Designing an antibody Fv against a winged helix-turn-helix protein

How can an antibody grip a surface where flexible, positively charged arginines mingle with polar amides and only scattered nonpolar side chains? That is the problem posed by this site on a winged helix-turn-helix domain-containing protein from Kineosporiaceae. All structures and outcomes here are a model's predictions, plausible but unconfirmed by measurement.

Target: MSLAADDPRPPYVQVADALRQDVASGALAAGQRVPSIRDLASRFGVAQMTVQNALRLLRDEHVIETTPNRGSFVCRTEPEATTDDLSALAQEVRALREDYRDLTQRLSALEERDQLP

Starting Fv: VH: QVQLVQSGAEVKKPGASVKVSCKASGYTFDLFIINWMRQAPGQGLEWMGWISSYRGKATYADKFQGRVTFTLDTSISTAYMELSRLRSDDTAVYYCARGDDGRDYGFGYWGQGTLVTVSS VL: DVVMTQSPLSLPVTLGQPASISCRSSQSLVDNDGDSDLHWYLQKPGQSPQLLIYLASNRASGVPDRFSGSGSGTDFTLKISRVEAEDVGVYYCMQTLQNTPTFGQGTKLEIK

Modelled complex:
């Protein structure tokens, strides 16, 4: 399988996008070992350097992770801490908005007193 | 073509330090880690540790902890190993090797080796 | 640390005959994918080590098919079906399952 000739994007971006789609679809499952650079180069009909650049991009995006001397693996699903973190942040935002409203009301009241003749 | 070219042989006195370089070419340098090994004359291979630009960092075998430092200069695709407080039993050939290569995860590419001789 | 034990440590062979080298680990080398993270190297006289076999049984690029690896878990074997003069050197097994890679002691192969 080769990359589309009429796609203006750099080949490594196209390889990275194809691999992202494999991860999203489950063709590369979470925790699965990423295929070798040789196998990916053969699959896409590209130089190994192109595959390496694609893998670096995916690593930087946290789509894959590297275990030293053991290889690269598809990152697992985001942990539940993200959901808990969003809930905690939402609570803090609500509290800050309440504080902001209170301060604004108090400031307005003080400004009205200062404007009394 | 992947190459790892190391700096030349060194002769040092006990107590000194040595810094060996390993210049890489033919691949995306910061995608792979660099492992360091040594081999005393007539002896087997000994792993010293690895360094990666990804996640910043180096791991040292316990035997060398506190005496060895690995660094990288990614602008010139070069790794360095510095061993301090040298002793005569640090006389060895020192190798860099590239780890991690898809399903070819052994150390597939090695430098030519750097002989460090420690003698009084 | 995982201890890797090779046998024999010295292996004189007749040219053209088979050779077999054993490697045993002090604990299982099977990873989460079911692969054994055990690799074999040849260090020819005066040269750097070269990778022969990775993940117990896979030949590295450019390695002749007379070299084969087998085994899983803790017991591994490297076989050379017909020893050639260029096969002389020291053979090492190495594990990479644990955080600290470790090598076997080496097996010196010589032609009788």
């Amino acid at each position: 399988m080769s990359l589309a000739a009429d796609d203006p994007r750099p080949p490594y971006v196209q390889v990275a996008d194809a691999l992202r789609q494999d991860v999203a679809s489950g063709a590369l499952a979470a925790g699965q070992r990423v295929p070798s650079i040789r196998d990916l180069a053969s699959r896409f009909g590209v130089a190994q350097m192109t595959v390496q650049n694609a893998l670096r991009l995916l690593r930087d995006e946290h789509v894959i992770e590297t275990t030293p001397n053991r290889g690269s693996f598809v990152c697992r699903t985001e942990p539940e801490a993200t959901t808990d973190d969003l809930s905690a942040l939402a609570q803090e935002v609500r509290a800050l908005r309440e504080d902001y409203r209170d301060l604004t009301q108090r400031l307005s009241a003080l400004e009205e007193r200062d404007q009394l003749p | 073509q992947v190459q790892l070219v190391q700096s030349g042989a060194e002769v040092k006195k006990p107590g000194a330090s040595v810094k060996v370089s390993c210049k890489a070419s033919g691949y995306t340098f910061d995608l792979f880690i660099i492992n360091w090994m040594r081999q005393a004359p007539g002896q087997g291979l000994e792993w010293m540790g690895w360094i990666s630009s990804y996640r910043g960092k180096a791991t040292y075998a316990d035997k060398f902890q506190g005496r060895v430092t690995f660094t990288l200069d990614t602008s010139i695709s070069t790794a360095y190993m510095e061993l301090s407080r040298l002793r005569s039993d640090d006389t060895a050939v020192y190798y860099c090797a590239r780890g991690d290569d898809g399903r070819d995860y052994g150390f597939g590419y090695w430098g030519q080796g750097t002989l460090v001789t420690v003698s009084s | 640390d995982v201890v890797m034990t090779q046998s024999p440590l010295s292996l004189p062979v007749t040219l053209g005959q088979p050779a077999s080298i054993s490697c045993r680990s002090s604990q299982s080398l099977v990873d989460n994918d079911g692969d054994s993270d055990l690799h074999w190297y040849l260090q020819k006289p005066g040269q750097s080590p070269q990778l022969l076999i990775y993940l117990a049984s896979n030949r590295a690029s450019g390695v002749p098919d007379r070299f084969s690896g087998s085994g899983s878990g803790t017991d591994f074997t490297l076989k050379i079906s017909r020893v050639e003069a260029e096969d002389v050197g020291v053979y090492y097994c190495m594990q990479t399952l644990q955080n600290t890679p470790t090598f076997g002691q080496g097996t010196k192969l010589e032609i009788k």

Numbering runs sequentially along each chain. Antibody residues are marked heavy or light, and unmarked residues are the target's. Each step is made from, and compared with, the best design so far, and only improvements are kept.

1. What does heavy p.Leu31Val + heavy p.Asp104Trp + light p.Leu97Gln do? The CDR-H1 leucine rests against helical Gln52, Leu55 and Arg56, the CDR-H3 aspartate pairs with Arg38, and the CDR-L3 leucine grazes Arg70. The modelled interaction gets much weaker, and no reliable pose emerges. Lost packing or charge pairing could be responsible, but the replacements cannot be separated.

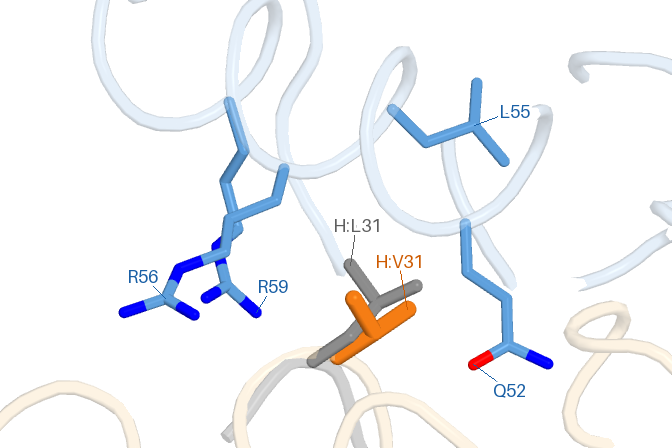
Heavy p.Leu31Val is shown with the old side chain gray, the new one orange, and target Gln52, Leu55, Arg56 and Arg59 blue. Only one of the repeated predictions is pictured each time, with dashes for its possible hydrogen bonds; only those that persist from model to model count as bonds in the text.

2. Heavy Ile33 in CDR-H1 lies against Pro68 in a target loop, so what follows from heavy p.Ile33Ser? The variant is predicted to bind far more weakly and cannot be placed with confidence. In these surroundings, serine may give up nonpolar contact without compensation.

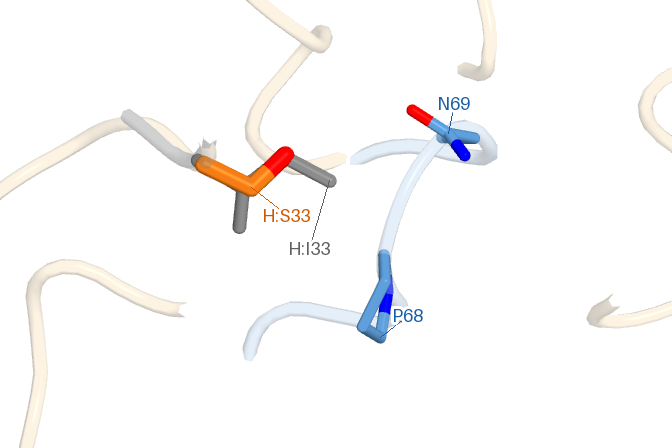
Heavy p.Ile33Ser is overlaid on the earlier pose beside Pro68 and Asn69.

3. What happens when light p.Asp37Gln neutralizes a CDR-L1 salt-bridge partner of Arg70? Predicted binding stays about the same, and aspartate is retained. Glutamine only brushes Asn69, and light Thr96 loses its hydrogen bond to that residue's backbone. The salt bridge seems dispensable here, perhaps because it barely repays the cost of shedding water.

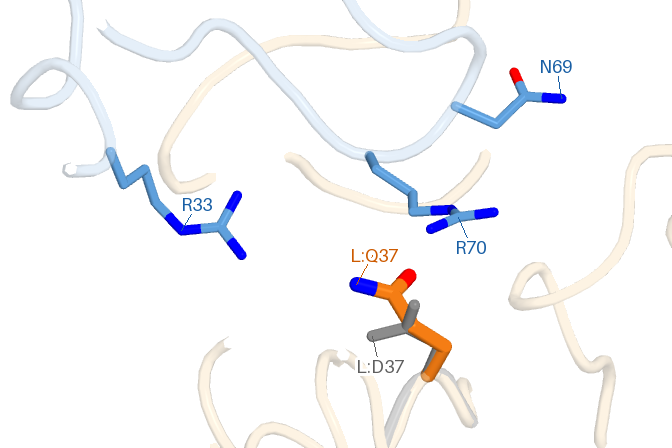
Light p.Asp37Gln appears in the new pose with Arg33, Asn69 and Arg70.

4. Light Pro101 in CDR-L3 scarcely reaches Asn69; how does light p.Pro101Tyr fare? The modelled interaction gets stronger, and the replacement is kept. Tyrosine hydrogen-bonds to Asn69 and the pose shifts, bringing heavy Ile33 and heavy Trp50 against Asn69 and heavy Ser52 against Pro68. Some packing with Arg33, Ser36 and Arg56 goes, but a closer hold on the loop probably outweighs it.

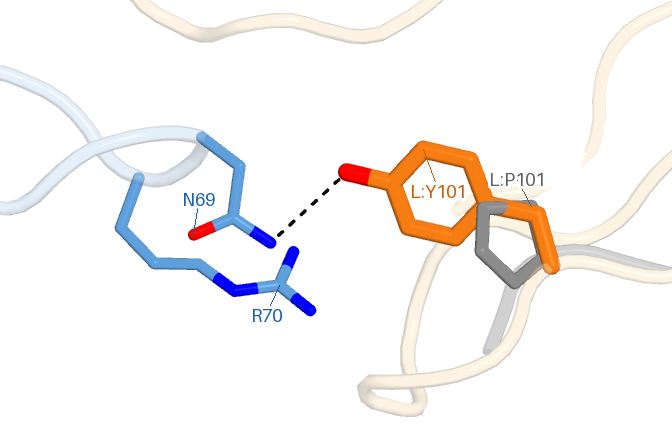
Light p.Pro101Tyr appears in the new pose with Asn69 and Arg70.

5. What comes of heavy p.Asp30Thr + heavy p.Leu31Pro + heavy p.Ser52Asn? In CDR-H1, the aspartate pairs with Arg56 and Arg59 and the leucine meets Gln52, while the CDR-H2 serine touches Pro68. Predicted binding weakens sharply, leaving no dependable pose. Threonine removes a complementary charge and proline may distort the loop, though no single cause is isolated.

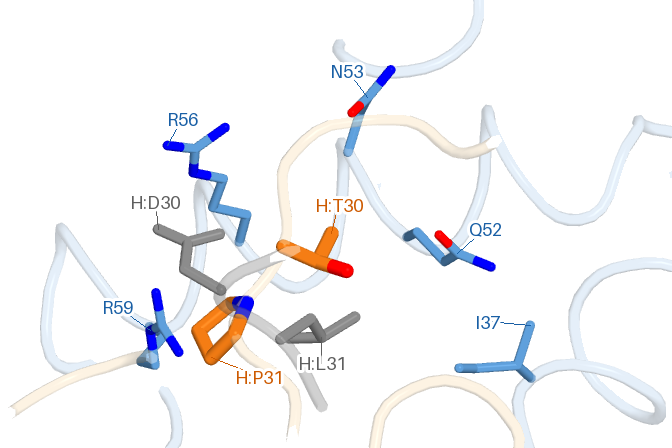
Heavy p.Leu31Pro + heavy p.Asp30Thr is overlaid on the earlier pose near Gln52, Arg56 and Arg59.

6. Heavy Asp104 now sits against Asn69, so what does heavy p.Asp104Thr do? The design is predicted to bind much more weakly, and its placement is uncertain. That contact hardly explains so large a loss. The negative charge, which paired with Arg38 at the start, may still matter.

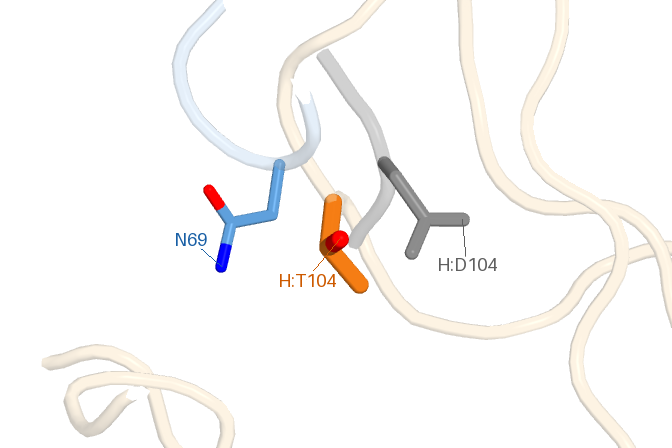
Heavy p.Asp104Thr is shown beside Asn69.

7. What about heavy p.Tyr27His + heavy p.Asp101Ser + heavy p.Asp104Thr? The CDR-H1 tyrosine skims Met49 and Gln52; in CDR-H3, heavy Asp101 skims Ser36 and Arg38, and heavy Asp104 meets Asn69. The modelled interaction gets far weaker, with no trustworthy pose. The threonine replacement did this alone, so little can be inferred about its companions.

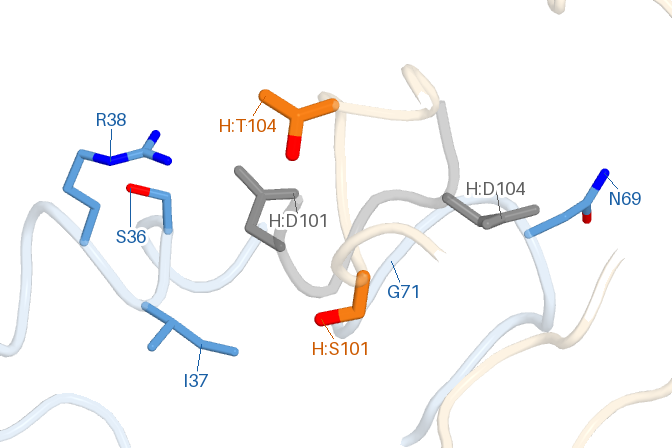
Heavy p.Asp101Ser + heavy p.Asp104Thr is overlaid on the earlier pose near Ser36, Arg38 and Asn69.

8. How does heavy p.Asp30Thr + heavy p.Arg103Asp + heavy p.Gly108Asp turn out? The aspartate pairs with Arg56 and Arg59, the CDR-H3 arginine lies against like-charged Arg33, and the glycine has no lasting target contact. Much weaker binding is predicted, without a settled pose. Any relief of repulsion may be swamped by lost salt bridges or by crowding where glycine stood.

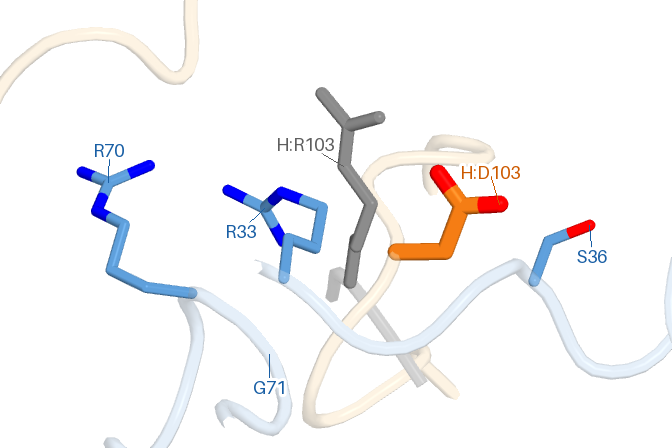
Heavy p.Arg103Asp is overlaid on the earlier pose near Arg33, Ser36 and Arg70.

9. What results from heavy p.Phe32Val + heavy p.Gly102Leu + light p.Tyr101Ser? The CDR-H1 phenylalanine presses against Ile37 and Gln52, the CDR-H3 glycine grazes Ile37 and Gly71, and the tyrosine hydrogen-bonds to Asn69. The modelled interaction gets much weaker, and the new contacts are unresolved. Removing the aromatic rings may leave gaps, while leucine may crowd CDR-H3.

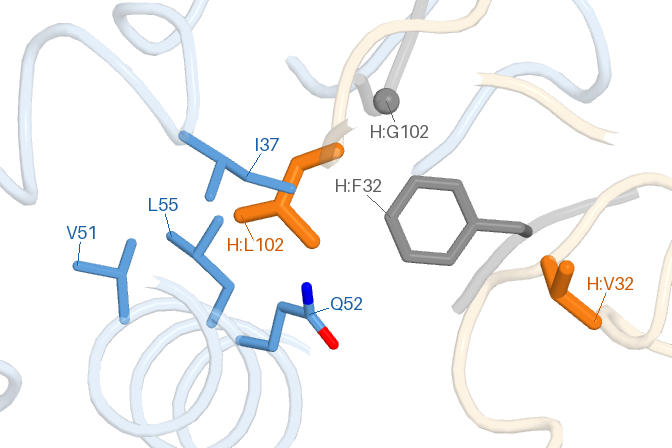
Heavy p.Gly102Leu + heavy p.Phe32Val is overlaid on the earlier pose near Ile37, Gln52 and Leu55.

10. Heavy Ser52 touches Pro68; what does the longer side chain of heavy p.Ser52Met do? Predicted binding is essentially unchanged, so serine stays. Methionine also meets Pro68, and changes elsewhere may cancel out: heavy Leu31 gains packing with Arg56 and light Tyr101 with Asn69, while heavy Ile33 and heavy Trp50 lose theirs with Asn69.

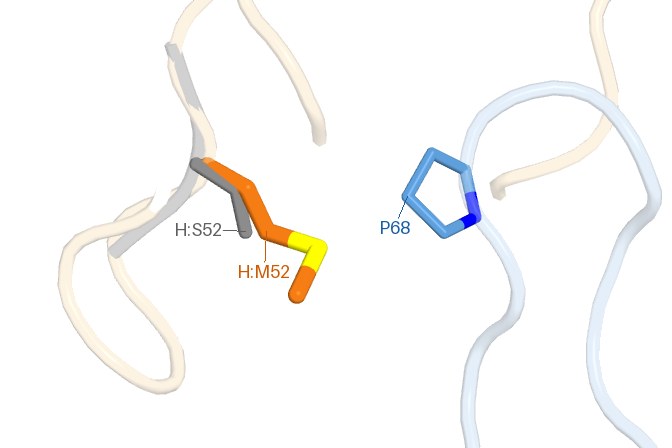
Heavy p.Ser52Met appears in the new pose beside Pro68.

11. What happens with heavy p.Ile33Ser + heavy p.Ser52Met + light p.Gln98Pro? The isoleucine contacts Pro68 and Asn69, heavy Ser52 touches Pro68, and the CDR-L3 glutamine's backbone hydrogen-bonds to Arg70. This design is predicted to bind more tightly, and all three replacements are kept. Heavy Ser33 and heavy Asn35 now hydrogen-bond to Asn69, heavy Met52 spans Thr66 and Pro68, and light Pro98 rests against Arg70. Unlike in step 2, methionine and light Tyr101 may supply enough packing for serine to serve as a polar partner, but no replacement can be credited alone.

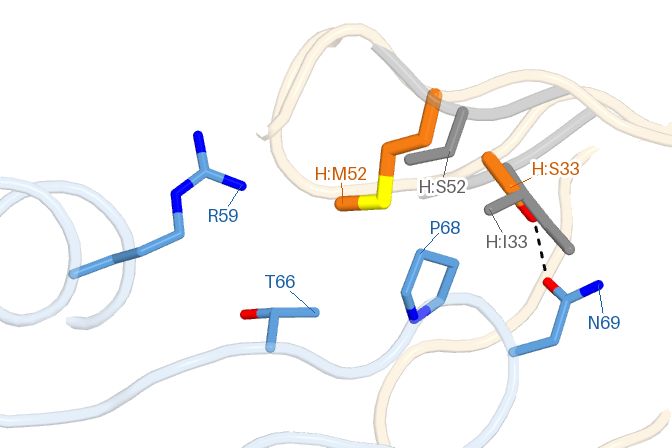
Heavy p.Ser52Met + heavy p.Ile33Ser is shown with Thr66, Pro68 and Asn69.

12. Heavy Tyr27 lightly touches Met49 and Gln52, so what does heavy p.Tyr27Thr change? The modelled interaction gets far weaker. Threonine makes the same faint contacts, but heavy Thr28 loses its hydrogen bond to Asn53, and some packing with Thr66 and Asn69 disappears. The ring may support the shape of CDR-H1, since its own target contacts do not explain the loss.

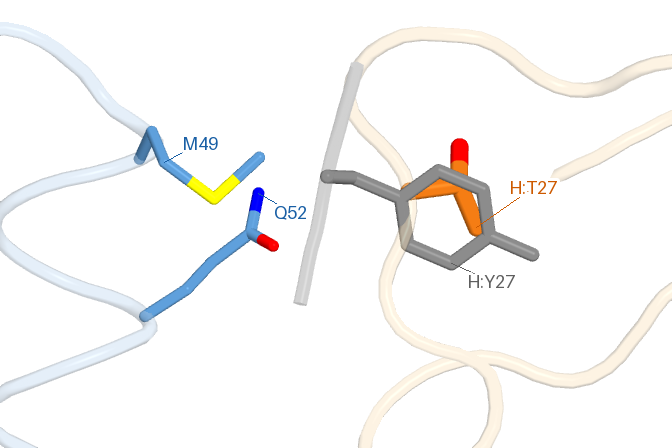
Heavy p.Tyr27Thr is shown with Met49 and Gln52.

13. The backbone of heavy Gly102 now hydrogen-bonds to Arg33; how does heavy p.Gly102Ser fare? Modelled binding holds roughly level, and glycine remains. Serine rests against Ser36 instead of bonding to Arg33, apparently an even trade.

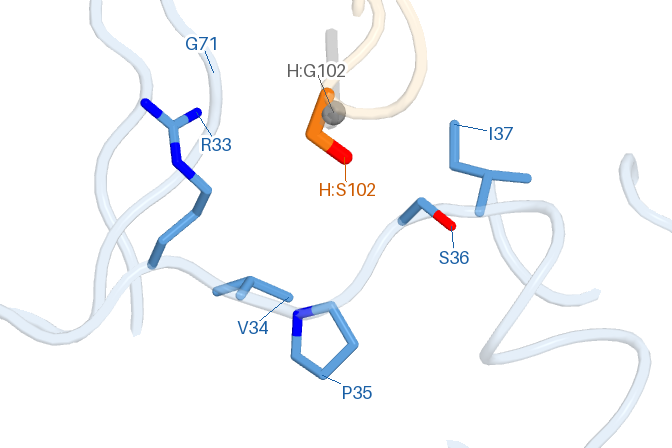
Heavy p.Gly102Ser is shown with Arg33, Ser36 and Ile37.

14. What does heavy p.Asp101Asn do, where aspartate now contacts Ile37 and bonds backbone to backbone with Ser72 in a strand? Tighter binding is predicted, and asparagine is kept. It hydrogen-bonds to both the backbone and the side chain of Ser72. The likely advantage is that an amide can donate hydrogen bonds as well as accept them.

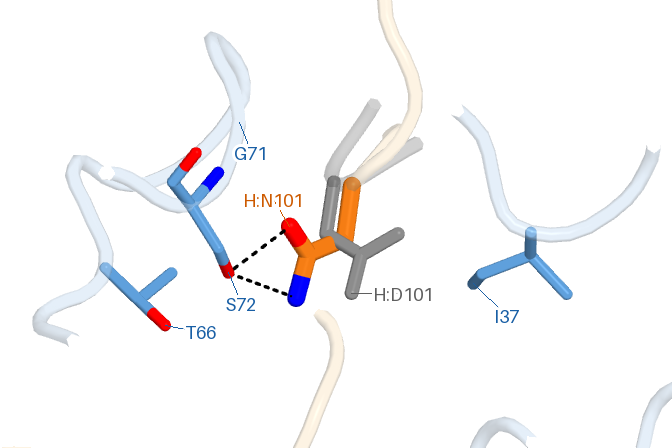
Heavy p.Asp101Asn is shown with Ile37, Gly71 and Ser72.

15. Heavy Asn35 in CDR-H1 hydrogen-bonds to Asn69; what follows from heavy p.Asn35Ser? The variant is predicted to bind far more weakly. Serine makes no persistent target contact, and heavy Tyr54 loses its packing with Thr66. Although polar, serine is probably too short to reach Asn69.

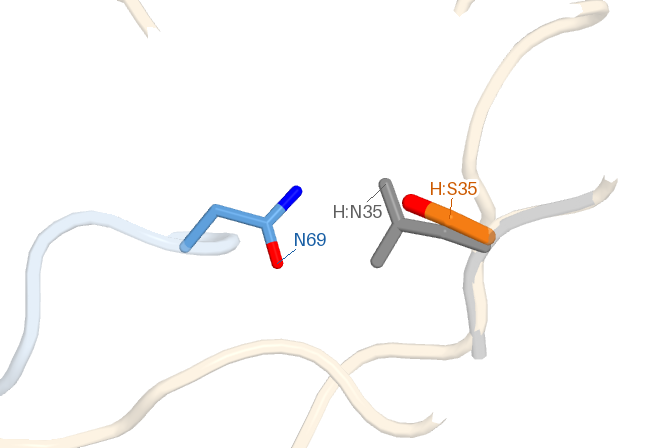
Heavy p.Asn35Ser appears in the new pose with Asn69.

16. What comes of heavy p.Thr28Ser + heavy p.Asp104Trp + heavy p.Tyr105His? The CDR-H1 threonine hydrogen-bonds to Gln52 and Asn53 and touches Arg56, the aspartate pairs with Arg38, and the CDR-H3 tyrosine bonds to Arg33 and lies against Arg70. The modelled interaction gets much weaker. Serine bonds to Gln52 and Arg56, tryptophan merely grazes Asn69, and histidine has no lasting contact. CDR-H3's lost hold on the arginines is a plausible cause, though it is not isolated.

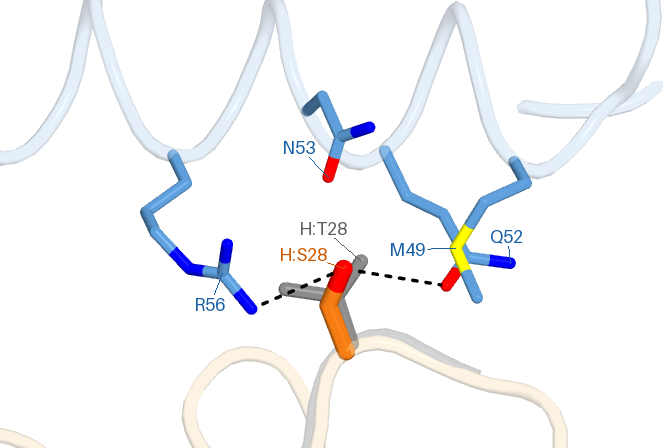
Heavy p.Thr28Ser appears in the new pose with Gln52, Asn53 and Arg56.

The best design overall comes from step 14 and is predicted to bind far more tightly than the start, with a confidently modelled interface. It carries heavy p.Ile33Ser + heavy p.Ser52Met + heavy p.Asp101Asn + light p.Gln98Pro + light p.Pro101Tyr.

Final Fv: VH: QVQLVQSGAEVKKPGASVKVSCKASGYTFDLFSINWMRQAPGQGLEWMGWIMSYRGKATYADKFQGRVTFTLDTSISTAYMELSRLRSDDTAVYYCARGDNGRDYGFGYWGQGTLVTVSS VL: DVVMTQSPLSLPVTLGQPASISCRSSQSLVDNDGDSDLHWYLQKPGQSPQLLIYLASNRASGVPDRFSGSGSGTDFTLKISRVEAEDVGVYYCMQTLPNTYTFGQGTKLEIK

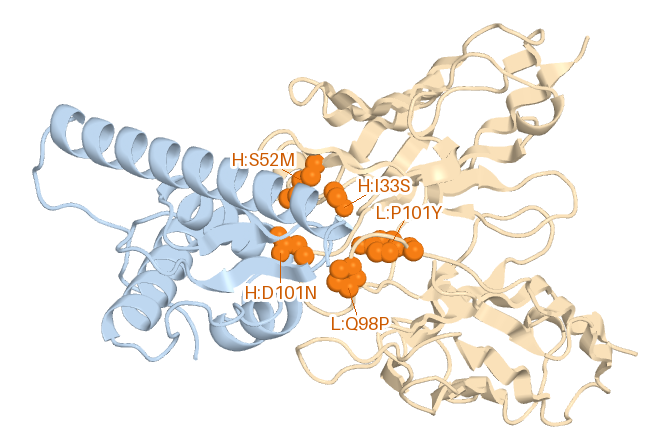
The final complex shows the target in pale blue, the antibody in pale orange and the changed side chains as orange spheres.

The predictions favor surrounding the target's Pro68–Asn69 loop. Asn69 takes hydrogen-bond partners with sufficient reach, light Tyr101 and heavy Asn35, joined by heavy Ser33. Pro68 takes nonpolar cover from heavy Trp50 and heavy Met52, and nearby Ser72 suits the neutral amide of heavy Asn101. Along the helices, heavy Thr28 supplies hydrogen bonds while heavy Leu31 and heavy Phe32 supply nonpolar bulk. Acids face the arginines, heavy Asp104 at Arg38 and heavy Asp30 at Arg56 and Arg59, although these helix-facing CDR-H1 residues are tested only in combinations.

The predictions disfavor shortening heavy Asn35, putting threonine in place of heavy Asp104 or heavy Tyr27, and introducing heavy Ser33 alone into the starting design. There appears to be more freedom at light Asp37, which tolerates glutamine, and at heavy Gly102, which tolerates serine.